Designing a minibinder against a DUF86 protein

A phenylalanine, set beside a glycine in a helix, is the most distinctive residue at this site on a bacterial DUF86 domain-containing protein. Every structure and binding outcome here is computed, not measured.

Target: MIRRRLQKLGEHLDILRKTQQYSRSEFVDDPHLYGSAERFLQLSIEAINDVASHVAVDENLGAAERAQDLPHIFESEGLIGGELRDQWADMIGFRNVLVHDYIDIDRTIVHDAIQNRLGEIERLRSVFARYL

Starting minibinder: MSESESSRDRYDDRFREIARLAFRVARRLAAADGGDDSRYPWFVWRLIREAAERADRGDEPLTEEDIAEIYRRTQ

This is the structural model for those sequences.
């Protein structure tokens, strides 16, 4: 159900926004902060992709064989612009970083996503809300 | 496992290989450049996108030279 998934996404974004109050040094030095942020970022991006996959099938927009297909499908249909397509593609790549538990992940990029890129996820949420 | 899931696993493995080298090189370049580089997040985001695009296309992994060029372009 698209409605329930978009509602959960909104709840995840609310949690992530509360994390914005911490400085970069506070964030990267506290596993409770970056662990929570990493998890909710992953869940948010997955929710976007799950909804997008559902909409692509229901609206006959094209087959998405990989998550990276989704931004191109929606952009080619005129449903999102090139900027949001690229931002979404960034998030899909970032989700791969989060999922694979790399010991080399630089938590400053997680903090940057929290501070500067949640609006992109919200815009995608708004795009999919039209299919309610 | 379906064909779709097998393709996703292969993509994920390719991305993981590309990303591991890329992040290691990125930290080395940032350390050599010294100090607080406000452009570092832009570099890392571009690097993630390039890794994902190469994994999608089935291209060769990013080399240190490729990563250094991305670094220069984002300065």

All mutations are in the binder.

Problem: Do Y11F and W45F undermine the starting design's predicted binding?

Solution: Yes, they undermine it, leaving no reliable pose. Originally, binder Y11 touches target R66, while W45 covers target M91, F94 and I109 and hydrogen-bonds to D112. Both mutations remove a polar group, but their effects cannot be separated.

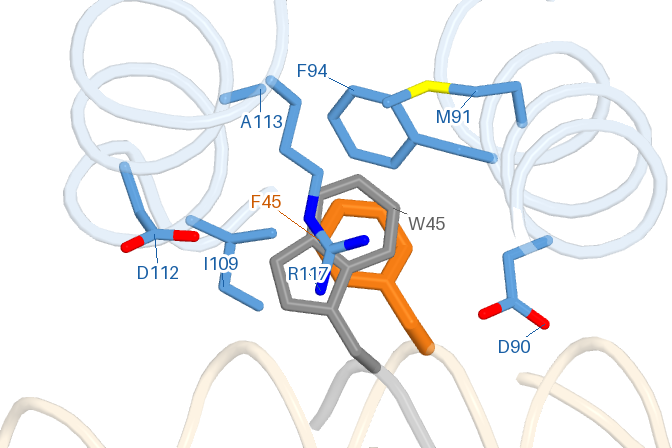
W45F near target F94, I109 and D112, with the old side chain gray, the new one orange and target residues blue. Throughout, dashed lines are the polar contacts of just the one model drawn; the text counts only contacts that most of the models share.

Problem: How does the F23L, I48A, R49K mutant bind compared with the starting design?

Solution: It is predicted to bind far more weakly, with no dependable placement. Alanine probably cannot replace binder I48 against target G93, F94 and V97. Also altered are F23, on target V97, and R49, salt-bridged to target D86 and D90.

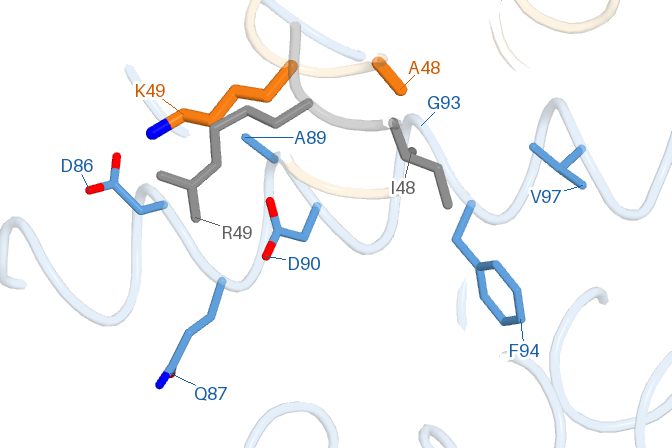
R49K and I48A, laid onto the earlier pose, near target D86, D90 and F94.

Problem: Would adopting A19M improve our hit?

Solution: Yes, it is a predicted improvement and becomes the best design so far. In the binder's first helix, alanine touches target Y102, whereas methionine reaches V97. This nonpolar contact apparently outweighs a lost hydrogen bond from binder R16 to target H100.

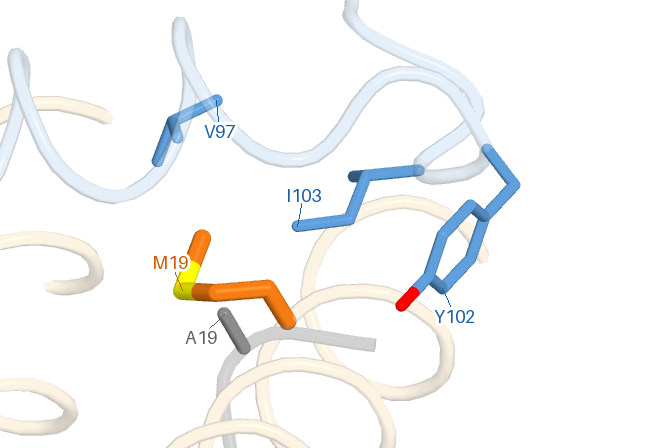
A19M near target V97, Y102 and I103.

Problem: Do Y40N, V44M and R49A undermine the best design so far?

Solution: Yes, predicted binding falls sharply and the pose is uncertain. All three lie in the second helix, where Y40 hydrogen-bonds to target D106 and V44 meets target I109. Alanine at 49 cannot form salt bridges, one plausible cause.

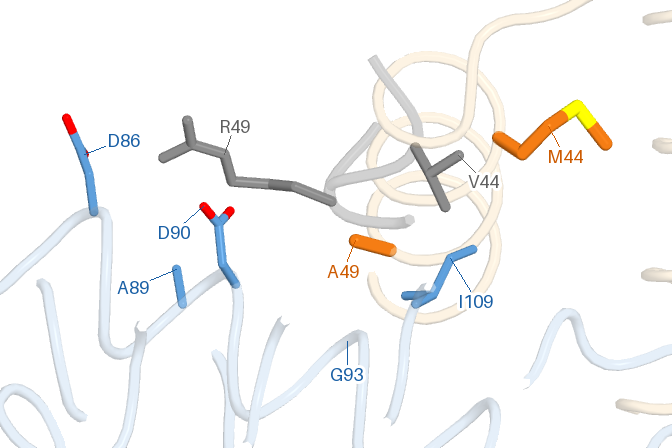
R49A and V44M near target D86, D90 and I109.

Problem: How does the R20E, F23N, R49M mutant compare in binding?

Solution: Its modelled binding is much weaker, without a credible pose. Binder R20 loses the group that hydrogen-bonds to target Y102's backbone, position 23 turns polar beside target V97 and I103, and position 49 loses its charge. Any could contribute.

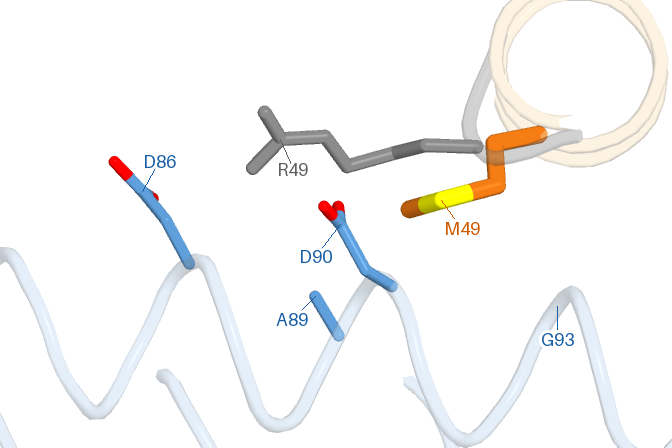
R49M near target D86, A89 and D90.

Problem: Would switching to F15L with I48L improve our hit?

Solution: No, it is a large predicted setback, and no trustworthy complex emerges. Binder F15 rests on target N96, V97 and H100, and I48 on G93, F94 and V97. Leucine keeps both positions hydrophobic, so shape probably matters at one or both.

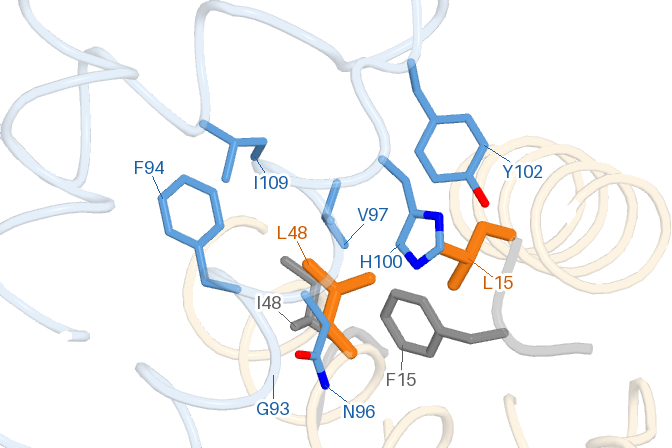
I48L and F15L near target G93, F94, N96 and V97.

Problem: Do D12N, F23K and D56E undermine the best design so far?

Solution: Yes, severely in the prediction, which finds no firm pose. Binder D12 touches target H100, and D56 pairs with target R66. Their replacements are conservative, but lysine at 23 brings charge toward target V97 and I103, a possible culprit.

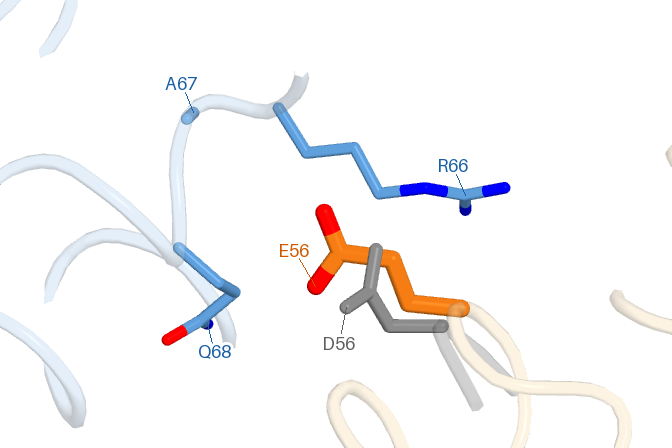
D56E near target R66, A67 and Q68.

Problem: How does the R8Q, R16L, A52N mutant compare in binding?

Solution: It is expected to bind more tightly, and all three carry forward. Binder position 8, previously without a steady partner, hydrogen-bonds to target Q68 and the A67 backbone. Leucine 16 trades target Y102 for N96 and H100, keeping I103. Asparagine 52 reaches target A89's backbone, where alanine only grazed the surface. Together these seem to outweigh hydrogen bonds lost by binder Y11 and Y40.

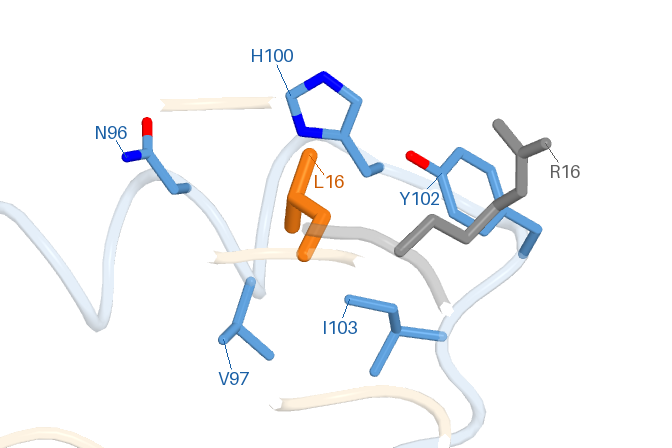
R16L near target N96, H100 and I103.

Problem: Would adopting F15I, M19R and N52T improve our hit?

Solution: No, this is a major computed setback with an unresolved pose. Binder F15 and M19 both cover target V97, which probably suits neither a smaller partner nor a charged one. Threonine may also miss N52's hydrogen bond to target A89.

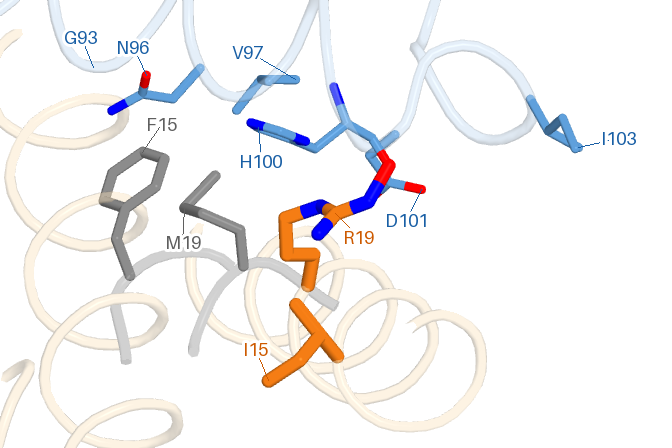
M19R and F15I near target G93, N96 and V97.

Problem: Does P41D undermine the best design so far?

Solution: Yes, it weakens predicted binding. Early in the second helix, proline lies against target D112. Aspartate gains a salt bridge to target R24 but crowds D112 with like charge, and repulsion may prevail.

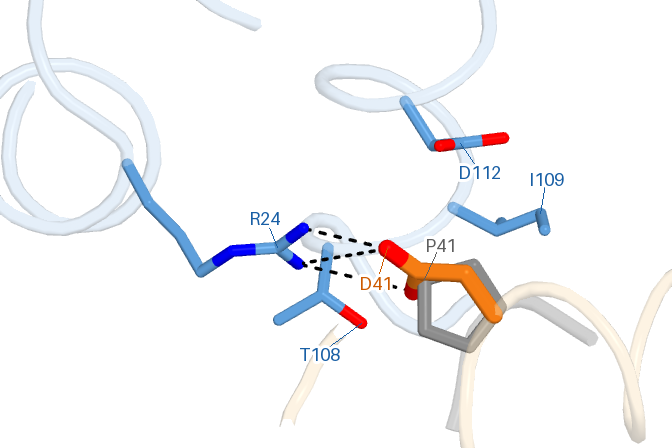
P41D near target R24 and D112.

Problem: How does the F23L, R39H, L62M mutant compare in binding?

Solution: It is predicted to bind far more tightly and becomes the best design so far. Phenylalanine 23 spans target V97, I103 and I105, while leucine keeps only I103. Positions 39 and 62 have no steady partners before or after. Binder R20 gains contact with target I103, R49 with D90, and binder D37 no longer sits near the like-charged target D106. These shifts hardly explain so large a gain.

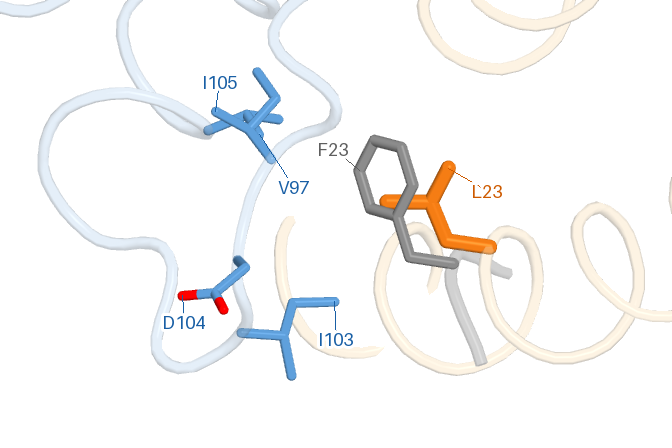
F23L near target V97, I103 and I105.

Problem: Would switching to D37E, R49S and N52Y improve our hit?

Solution: No, predicted binding collapses, and the placement is doubtful. Binder D37 only brushes target R24, so the likelier causes are losing R49's salt bridge to target D90 and putting a bulky ring where N52 meets target A89.

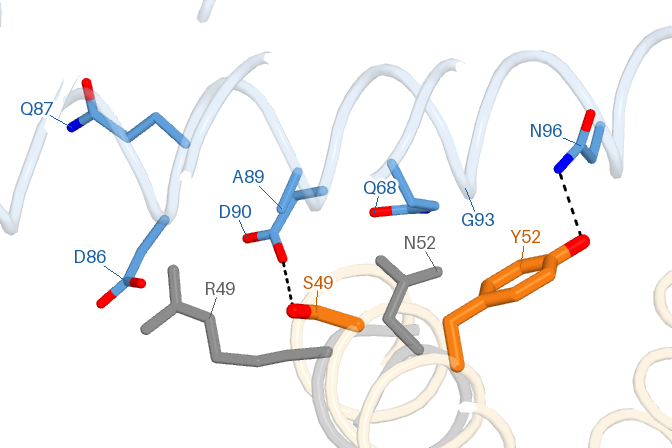
N52Y and R49S near target D86, A89 and D90.

Problem: Does E60D undermine the best design so far?

Solution: No, it keeps pace in the prediction, though it is not adopted. Neither acid in this binder loop holds a steady target contact, so shortening it presumably matters little.

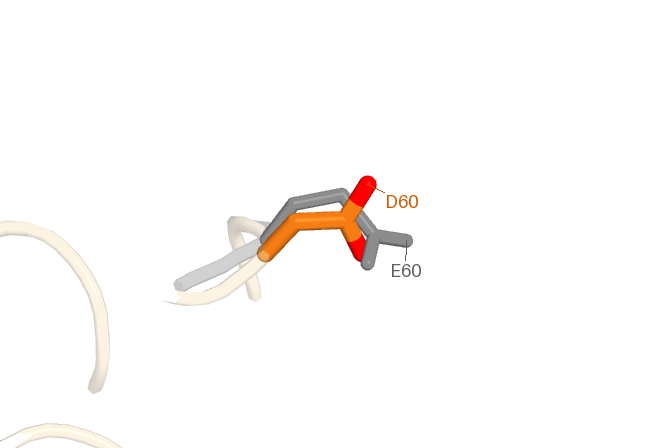
E60D, with no target residue close enough to draw.

Problem: How does the Y40V mutant compare in binding?

Solution: Its expected binding is much weaker. Tyrosine lies against target D106 and I109, and valine holds neither. The binder shifts, gaining a salt bridge from R20 to target D101 but losing Q8's hydrogen bonds. The ring's reach seems to steady the whole pose.

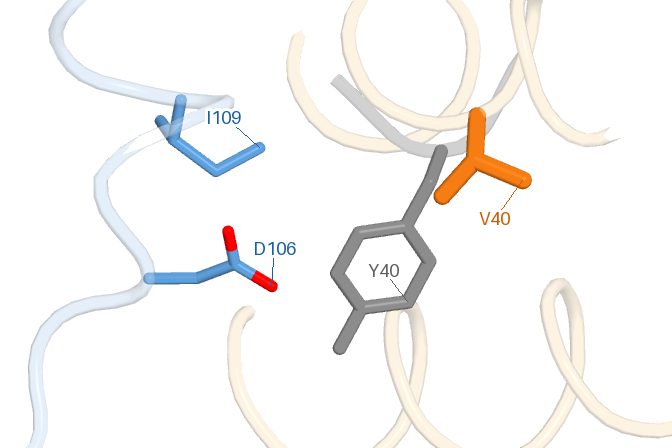
Y40V near target D106 and I109.

Problem: Would adopting Q8L, L16F and L23I improve our hit?

Solution: No, it is a steep predicted setback, and the pose moves. Leucine 8 still touches target R66 but cannot make glutamine's hydrogen bonds. Phenylalanine 16 adds contact with target N96, while isoleucine 23 slips off target I103. Binder D12 also loses its hydrogen bond to N96, so several losses may combine.

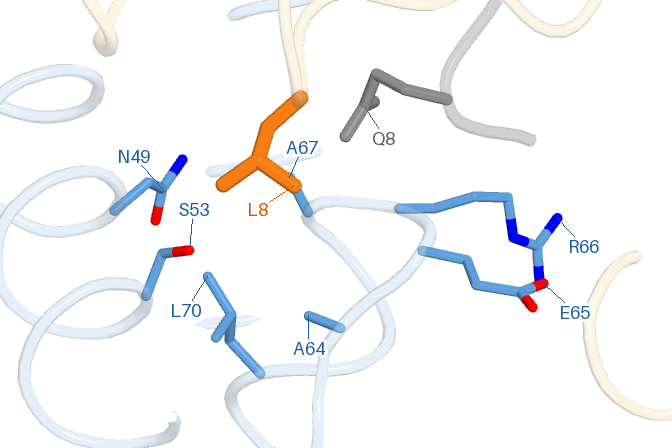
Q8L near target E65, R66 and A67, with the old binder laid onto the new pose.

Problem: Do R20K, F43T and W45F undermine the best design so far?

Solution: Yes, modelled binding drops greatly, with no convincing pose. Binder R20 touches target I103, and W45 covers the patch around target F94. F43 has no steady partner but might support the binder's fold. No single cause is identifiable.

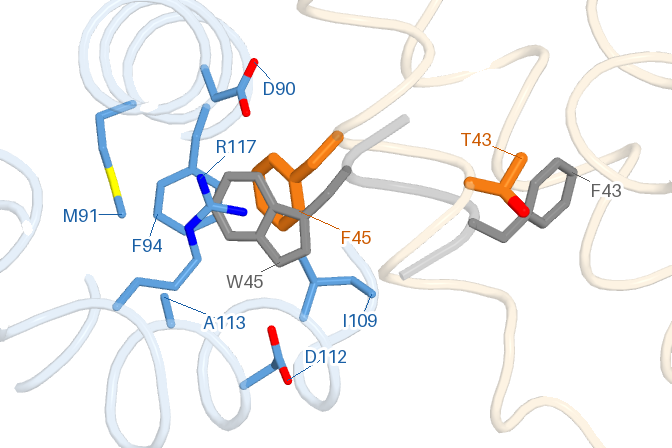
W45F and F43T, laid onto the earlier pose, near target F94, I109 and D112.

Problem: How does the D13R, W45F mutant compare in binding?

Solution: It is predicted to bind more tightly, and both mutations are kept. Position 13 has no steady partner either way. Phenylalanine 45 retains target F94, I109 and R117 but gives up D90, M91, A113 and the D112 hydrogen bond. Contacts do not explain the gain, but the earlier setbacks involving W45F may reflect its companion mutations or background.

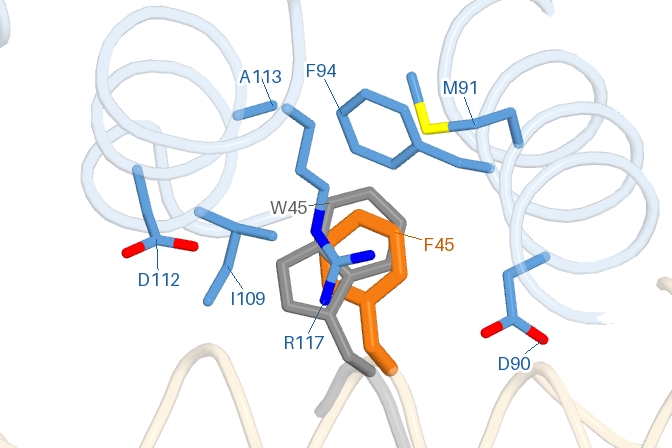
W45F near target F94, I109 and R117.

Problem: Would switching to Y40K, P41S and F45W improve our hit?

Solution: No, it is a predicted setback. Tryptophan recovers its wider contacts, but lysine 40 and serine 41 both lose target I109, and binder R49 leaves target D86. Uncovering the nonpolar I109 may be the main cost.

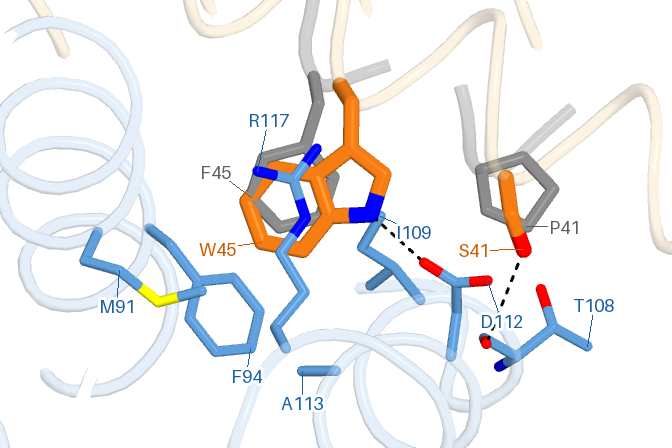
F45W and P41S near target F94, I109 and D112.

The best design overall is the D13R, W45F mutant, which also carries R8Q, R16L, A19M, F23L, R39H, A52N and L62M. It has a confidently modelled interface and far stronger predicted binding than the start.

Final design: MSESESSQDRYDRRFLEIMRLALRVARRLAAADGGDDSHYPWFVFRLIREANERADRGDEPMTEEDIAEIYRRTQ

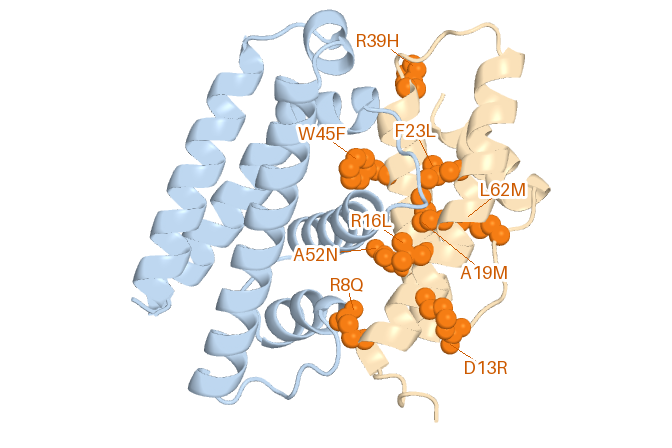
The final complex, with the target pale blue, the binder pale orange and side chains that differ from the start as orange spheres.

The predictions favor nonpolar cover over target G93, F94, V97 and I109. Binder F15, M19 and I48 supply it around G93 to V97, with an aromatic ring at 45 on F94 and with Y40, P41 and V44 on I109. Leucines at 16 and 23 accompany gains, although neither is tested alone.

Around this core, the favored designs keep binder R49 against target D90 and acids at 37 and 56 against target R24 and R66. Binder Q8 and N52 hydrogen-bond to the target backbone at A67 and A89, and D12 to target N96.

The predictions argue against shrinking Y40 to valine or placing an acid beside target D112. Every mutant replacing F15, I48 or R49, or making position 23 polar, also fares far worse, though always with other mutations present.